# Design review: a nanobody against DNA ligase

The target is DNA ligase (ATP) from Bacillota.

Target sequence: MPGARSRDWLKVKRRSEMLAVVVGYTNPTGRPGGLLLGAYRDGRLRYIGRVGSGLSGADLAAIRHHLPSGPCPLAEIPRLRERFGGDPGPVVWVEPLLTVRVSFTEWTEEGRLRDPVVVGFSAEPPEAAVIP

Starting nanobody sequence: QVQLQESGGGLVQPGGSLRLSCAASGRTVSTSATSWFRQAPGKEREFVAVALWRIGFTFYADSVQGRFTVSRDDAKNTVYLQMNSLKPEDTAVYYCAIGDLGFNPDYVKYWGQGTQVTVSA

Here is the predicted structure of the unmutated complex.
């Protein structure tokens, strides 16, 4: 059994899930785009990271079609520079209407999701997406 | 708890139409998300349609786009899948789903019982 050979309690890396608000998307040339995610803390919408996994091109097309673009909805405009990624390309900010359920491994010290994957759309309203 | 009951399946000729119903209890359709999946014999359950009713977001699998339409009746707490221009390839058991939704059926929280649709060549 892979991963089970060492000790009884070999810890499988646990993933957490949370509700997040789609606040924007990226669409770099020649690559699948990603979603920019937010969540509320103390009534303020804060950036929590970018997710590129768990989305199809059709998912992104639907988001682009249904969500109105506009000014950045985040309380503070985030630094989008990634440690190992280059410039994420143009950002389109959207009205914070759509929630997604996202799985991830941990929070970084900067308050971002590590290894996020979208696991589904959600019917919950944006105000239900809160930072623990 | 949440219960879903699909109905409206049956045998239909190619080119025909059917309307599937999904009656829900324990959760309000208008404040939820709903989706439809189908499973043909020997195949995996596949996505058909999703609706996020609060924001008017609807999305259809490429194979049914333009032929299938989702709708709801809030008074009956019921969701519908109108299926037009049916093809033999649409033959499957159809399931409705409600709750937190994705295109991955492993994340669906509440399933219905399913209703058989058979399109004879």

Every structure and binding outcome here is a computed prediction, not a measurement.

## CDR2 and neighboring CDR1

The first design changed the binder's phenylalanine 57 to serine, in CDR2 (numbering is sequential along each chain). The variant was predicted to be a worse binder than the running best, then the starting nanobody. Phe57 had rested against the target's Ala62, Ile63, His66 and Phe121, whereas the serine variant could not be placed reliably. A small hydroxyl side chain probably left this largely nonpolar patch uncovered.

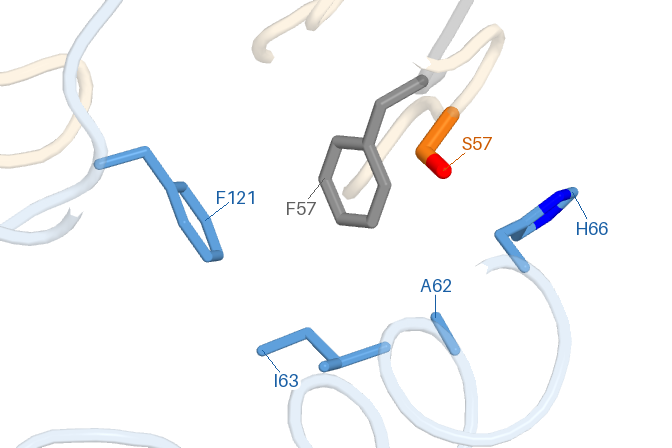
Phenylalanine 57 to serine, with the old side chain gray, the new one orange, and the target's Ala62, Ile63, His66 and Phe121 blue. Dashes in these pictures mark polar contacts in a single prediction; some don't hold up in repeat predictions, and the text doesn't count them.

With phenylalanine 57 to valine, predicted binding came out about equal to the running best. Val57 kept only the contact with the target's His66, but the binder's Phe59 now reached the target's Ile63. A smaller hydrophobic residue, helped by its neighbor, apparently sufficed where serine had not. Phe57 was retained.

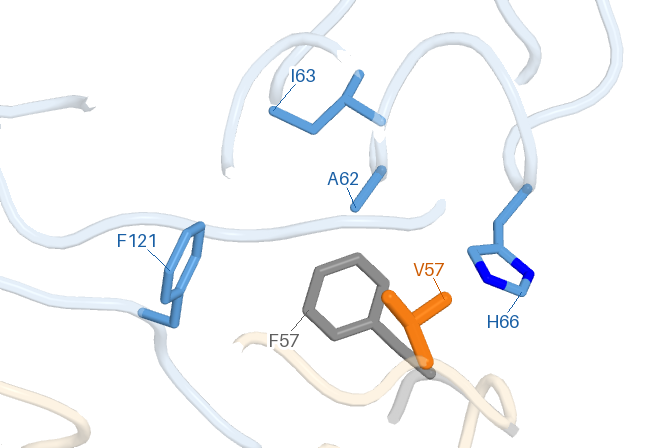
Phenylalanine 57 to valine, beside the target's Ala62, Ile63, His66 and Phe121.

The next design combined serine 32 to lysine in CDR1 with leucine 52 to alanine in CDR2. Modeled engagement of the target waned. Ser32 had only grazed the target's Ala123, while Leu52 had lain against its Phe121, and the variant had no dependable placement. Losing leucine's hydrophobic bulk was a plausible cause, but its effect could not be separated from that of the added charge.

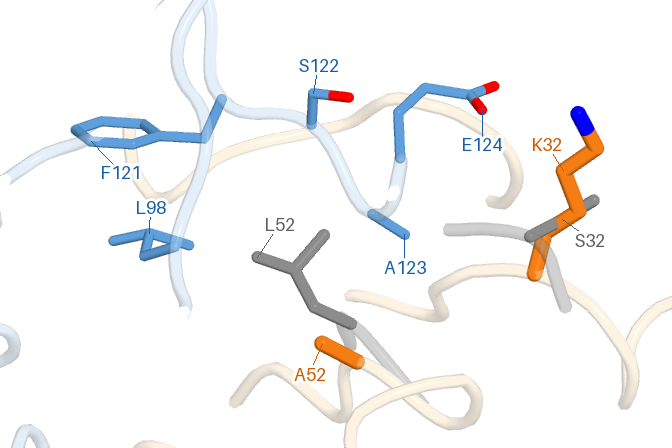
Leucine 52 to alanine and serine 32 to lysine, with the target's Leu98 and Phe121 through Glu124.

Changing leucine 52 to threonine alone gave a worse predicted binder than the running best. No trustworthy arrangement emerged to compare with leucine's contact on the target's Phe121. Threonine is shorter and more polar, so it likely made a poorer partner for that aromatic ring.

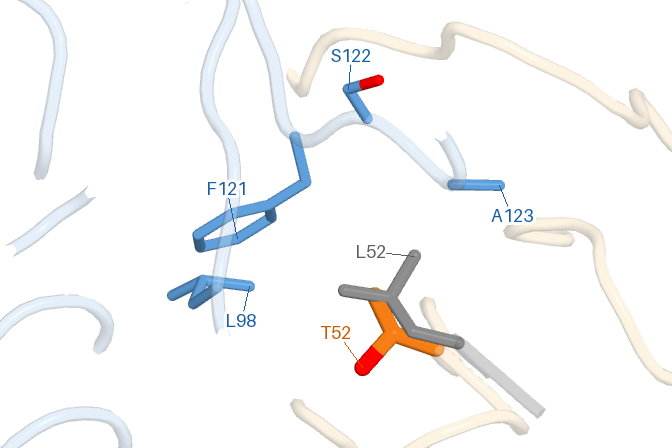
Leucine 52 to threonine, near the target's Leu98, Phe121, Ser122 and Ala123.

With leucine 52 to phenylalanine and arginine 54 to lysine, both in CDR2, computed binding came out weaker than for the running best. Arg54 had hydrogen-bonded to the backbone of the target's Leu97 and Glu124, and the variant's contacts were too uncertain to describe. Lysine keeps the charge but lacks arginine's broad array of hydrogen-bond donors, while phenylalanine may have crowded the target's Phe121. Either substitution could have been responsible.

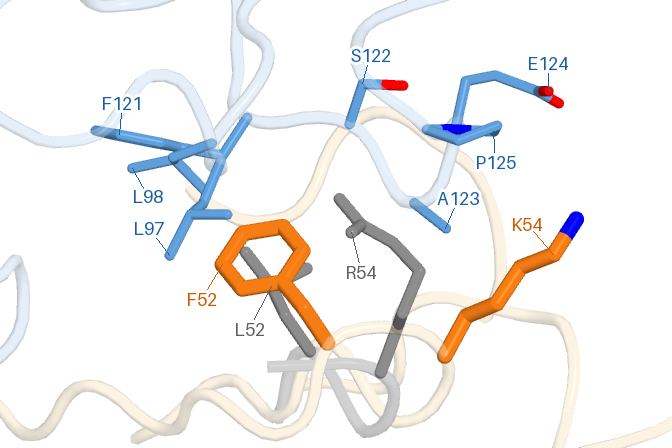
Leucine 52 to phenylalanine and arginine 54 to lysine, with the target's Leu97, Leu98 and Phe121 through Pro125.

## CDR3 and the target segment around Phe121

In CDR3, phenylalanine 103 was changed to threonine. Predicted engagement intensified, and this design became the running best. Phe103 had touched the target's Asp59 and Phe121, whereas Thr103 kept only Phe121, and the binder's Ile55 gained a contact with the target's Leu97. Removing a bulky ring from beside a carboxylate may have let the loops settle more comfortably.

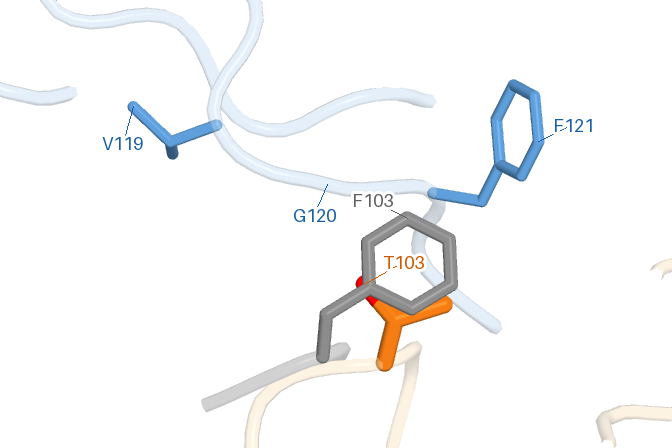
Phenylalanine 103 to threonine, with the old binder laid onto the new pose beside the target's Val119, Gly120 and Phe121.

With Thr103 carried forward, aspartate 100 to tyrosine in CDR3 produced a far worse predicted binder. In the running best, Asp100 lay against the target's Glu124 despite their like charges, and in the starting design it had formed a salt bridge with the target's Arg101. The tyrosine variant found no convincing position. Any relief of repulsion was presumably outweighed by the ring's bulk or the loss of the carboxylate.

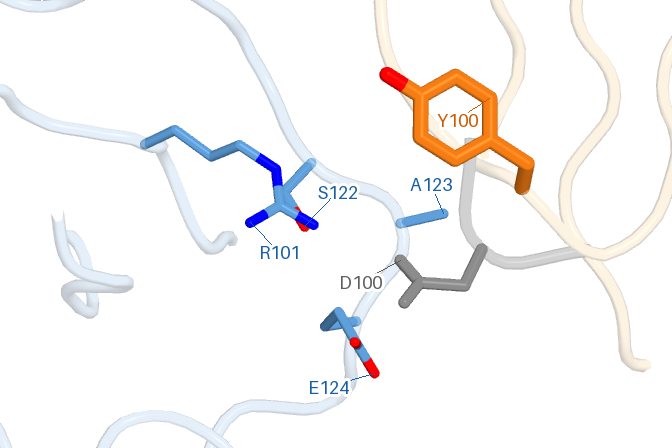
Aspartate 100 to tyrosine, with the variant laid onto the earlier design's pose near the target's Arg101, Ser122, Ala123 and Glu124.

## CDR2 and CDR3 across the target's helix and strands

With glycine 56 to serine and threonine 58 to methionine in CDR2, modeled binding was about equal to the running best. Gly56's backbone hydrogen bond to the target's His66 gave way to a faint touch from serine. Position 58, previously just brushing the target's Ala62 and His66, now supplied a backbone bond to that histidine, which may have compensated. The binder's Ala33 lost contact with the target's Ala123. Neither substitution was kept.

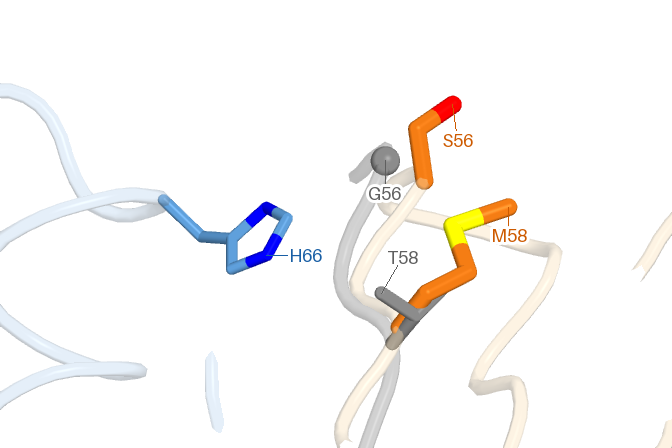
Threonine 58 to methionine and glycine 56 to serine, beside the target's His66.

Leucine 52 to isoleucine was then paired with leucine 101 to valine in CDR3. Engagement was predicted to strengthen, and both substitutions entered the running best. Leu52 had by now been resting on the target's Ser122 and Ala123, and Ile52 kept only Ala123, which the binder's Ala33 ceased to touch. Val101 lightly met the target's Phe121 and Ala123, where leucine had made no lasting contact. These small changes did not clearly explain the gain, and neither substitution could be credited alone.

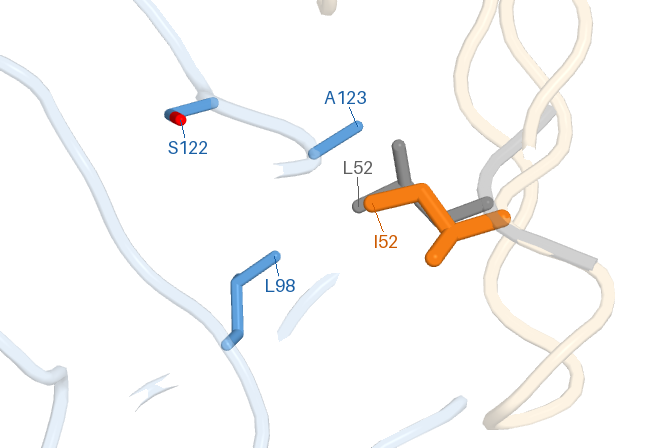
Leucine 52 to isoleucine, with the target's Leu98, Ser122 and Ala123.

The design with valine 101 to glycine and tyrosine 107 to phenylalanine, both in CDR3, was predicted to be as good a binder as the running best. Gly101 still skimmed the target's Phe121. Without its hydroxyl, residue 107 lost a hydrogen bond to the target's Glu17, but stayed against Arg101 and reached Val119. The binder's Asn104 also bonded to that valine's backbone, so gains and losses may have balanced. Val101 and Tyr107 stayed.

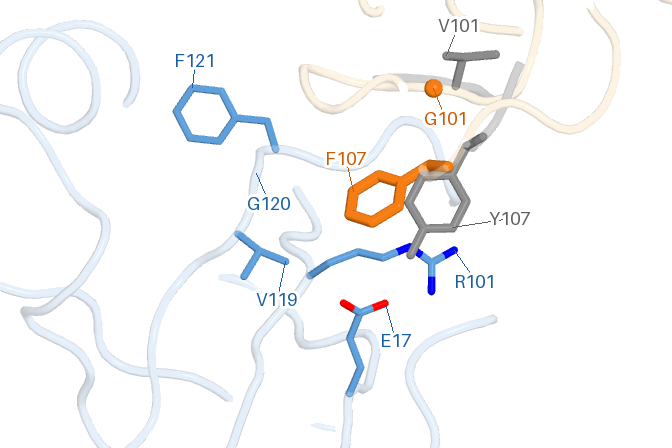
Tyrosine 107 to phenylalanine and valine 101 to glycine, with the target's Glu17, Arg101 and Val119 through Phe121.

With isoleucine 52 to tyrosine, predicted binding came out far weaker than for the running best. Tyr52 leaned on the target's Leu98 instead of Ala123. The binder's Ile55 lost its own contact with Leu98, and its Phe59 parted from the target's Ala58. The large ring seemed to displace a neighbor, consistent with a site suited to a medium aliphatic side chain.

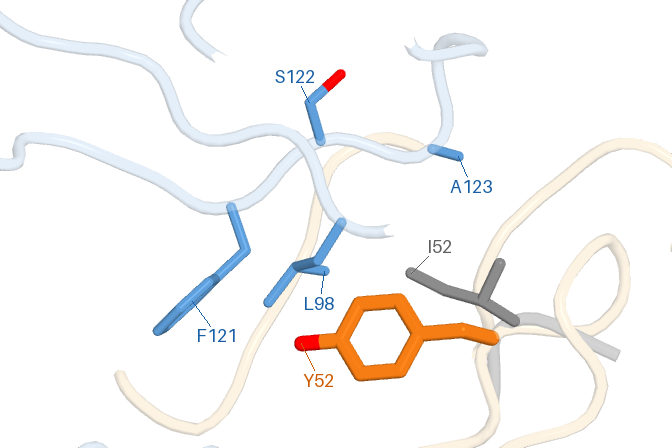
Isoleucine 52 to tyrosine, among the target's Leu98, Phe121, Ser122 and Ala123.

After phenylalanine 59 was changed to asparagine in CDR2, modeled engagement persisted essentially unchanged. The ring had covered the target's Ala58, Asp59, Ala62 and Phe121. Asn59 kept the Ala62 contact and hydrogen-bonded to the target's Asp59, so a polar interaction apparently made up for the lost surface. The running best kept Phe59.

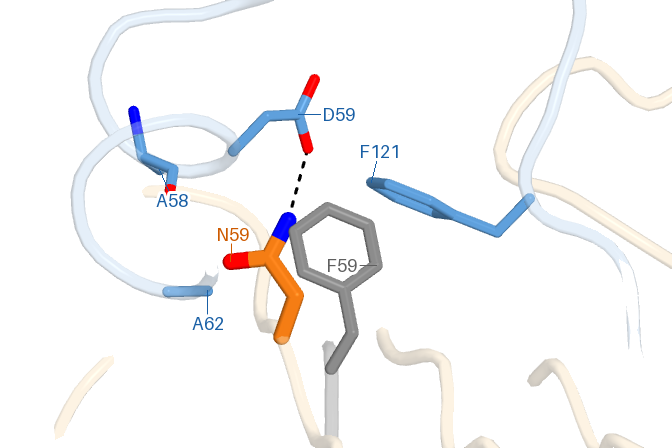
Phenylalanine 59 to asparagine, with the target's Ala58, Asp59, Ala62 and Phe121.

## CDR3 and the edge of CDR1

Aspartate 100 to tyrosine was tried again, now alongside Ile52 and Val101. The variant was predicted to be a far worse binder than the running best. Asp100 had contacted the target's Ala123 and Glu124, whereas Tyr100 lay against its Arg101. Similar losses in two backgrounds suggested that this position accommodated a large neutral ring poorly, even with an arginine to lean on.

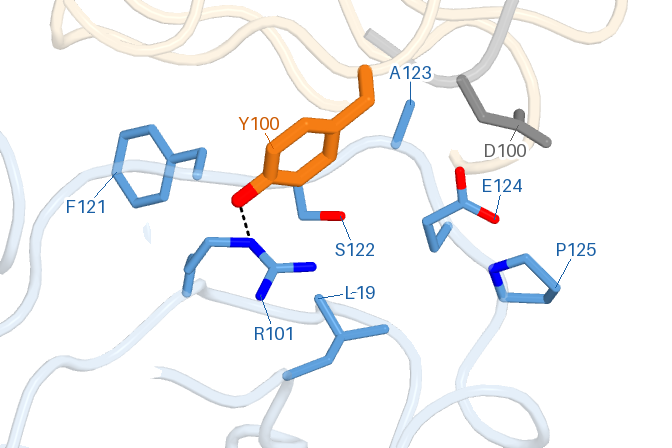
Aspartate 100 to tyrosine, with the target's Leu19, Arg101 and Phe121 through Pro125.

With glycine 56 to alanine in CDR2 and aspartate 100 to lysine, computed binding was weaker than for the running best. Ala56 only brushed the target's His66, losing glycine's backbone hydrogen bond. Lys100 gave up the target's Ala123 and Glu124 and found no consistent partner, although its charge complemented the glutamate. Repulsion from the target's Arg101 was possible, but the alanine may also have contributed.

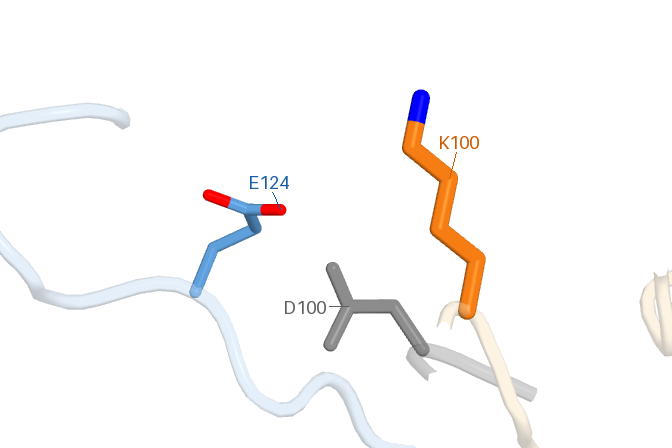
Aspartate 100 to lysine, with the old binder laid onto the new pose near the target's Glu124.

When threonine 103 was changed to tryptophan, predicted engagement waned. Thr103 had nestled against the target's Phe121 and hydrogen-bonded to its backbone through both main chain and side chain. Trp103 touched the target's Gly120 and Phe121 but made neither bond. As with the original phenylalanine, aromatic bulk seemed less useful here than a compact hydroxyl-bearing residue.

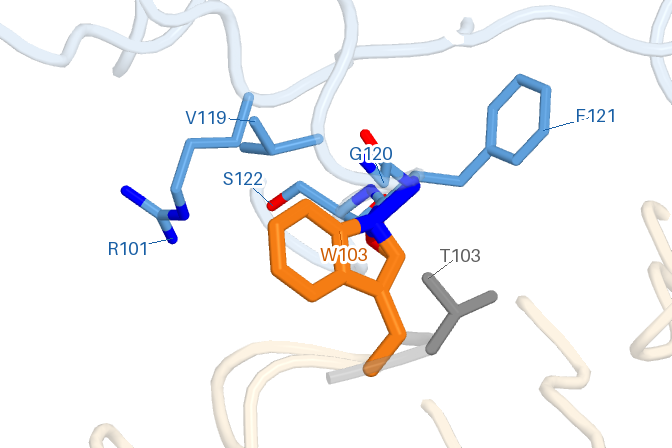
Threonine 103 to tryptophan, with the target's Arg101 and Val119 through Ser122.

Threonine 34 to valine, in CDR1, gave a better predicted binder, which became the running best. Neither residue made sustained contact with the target. Elsewhere, the binder's Phe59 gained the target's His66 and lost Ala58, while Asp100 gained the target's Arg101 and Gly120. Replacing a hydroxyl with a methyl group preserves shape, so the effect was probably indirect, perhaps through internal packing that repositioned the loops.

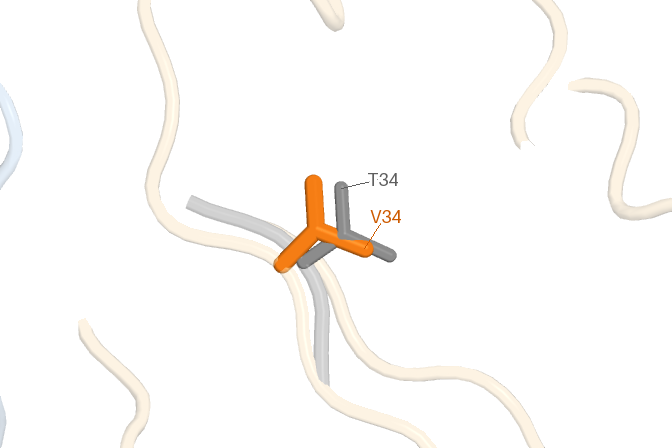
Threonine 34 to valine, with the old binder laid onto the new pose and no target residue close enough to draw.

With glycine 99 to valine in CDR3, made on the Val34 design, predicted binding came out far weaker. Gly99 had made glancing contact with the target's Phe121. Val99 held no stable contact, and the nanobody sat differently on the target. Its Phe57 lost the target's Leu67, and its Phe59 lost Ala61 and His65, although earlier contacts with the target's Ala58, His66 and Ala123 returned. The loop may have needed glycine's small size or backbone freedom.

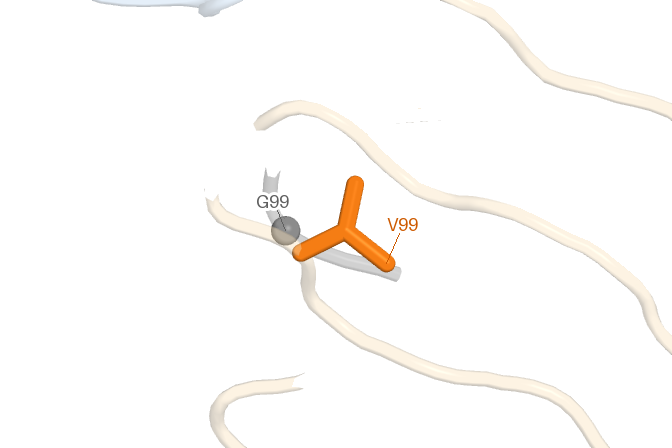
Glycine 99 to valine, with no target residue near enough to be shown.

On changing threonine 103 to aspartate, modeled engagement weakened. In the running best, Thr103 now hydrogen-bonded to the target's Ser56 and Asp59 and touched Ala58. Asp103 instead met the target's Gly120 and Phe121, bonding to the latter's backbone, with its charge close to Asp59. Contacts in CDR2 also rearranged. Replacing a hydrogen-bond donor with a carboxylate beside an acidic residue probably introduced repulsion, and Thr103 was retained.

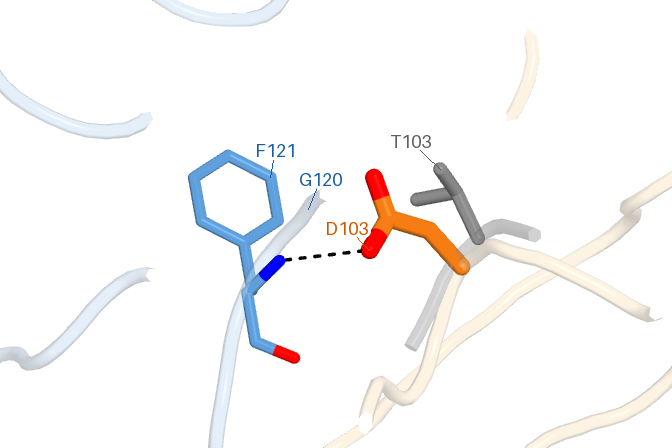
Threonine 103 to aspartate, with the old binder laid onto the new pose beside the target's Gly120 and Phe121.

## The whole interface

The best design overall carried threonine 34 to valine, leucine 52 to isoleucine, leucine 101 to valine and phenylalanine 103 to threonine. It was predicted to bind far better than the starting nanobody, and its interface was modeled with confidence.

Final nanobody sequence: QVQLQESGGGLVQPGGSLRLSCAASGRTVSTSAVSWFRQAPGKEREFVAVAIWRIGFTFYADSVQGRFTVSRDDAKNTVYLQMNSLKPEDTAVYYCAIGDVGTNPDYVKYWGQGTQVTVSA

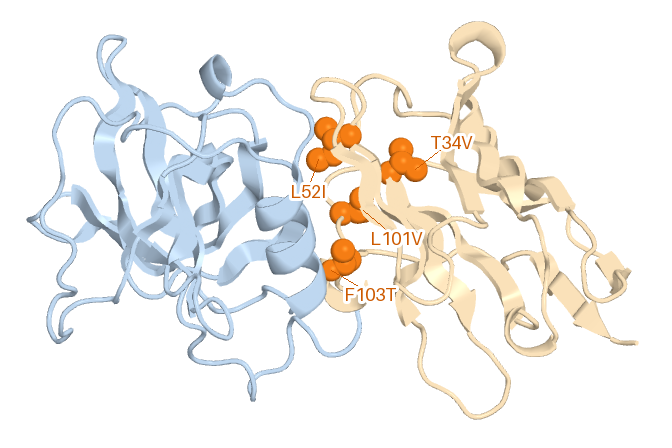
The final complex, with the target pale blue, the binder pale orange, and side chains that differ from the start as orange spheres.

In CDR2, the predictions favored a mostly hydrophobic face. Position 52 suited a medium aliphatic residue against the target's Phe121 and Ala123, and Ile55 covered the target's Leu97 and Leu98. Position 57 called for a nonpolar side chain, phenylalanine or valine, near the target's His66, while position 59 accepted either phenylalanine or asparagine. Arg54 bonded to the target's backbone, although its contribution was never isolated.

In CDR3, the predictions favored glycine at 99, aspartate at 100 for a salt bridge with the target's Arg101, and a small neutral hydrogen-bond donor at 103, facing the target's Ser56 and Asp59. Val101 bonded to the target's Phe121 through its backbone, and Tyr107 lay along the target's Val118 to Gly120, joining Asn104 in bonding to the target's Gly54. Away from direct contact, valine was preferred to threonine at binder position 34.

The predictions argued against serine at 57, threonine or tyrosine at 52, valine at 99, tyrosine at 100, and aromatic bulk or a negative charge at 103.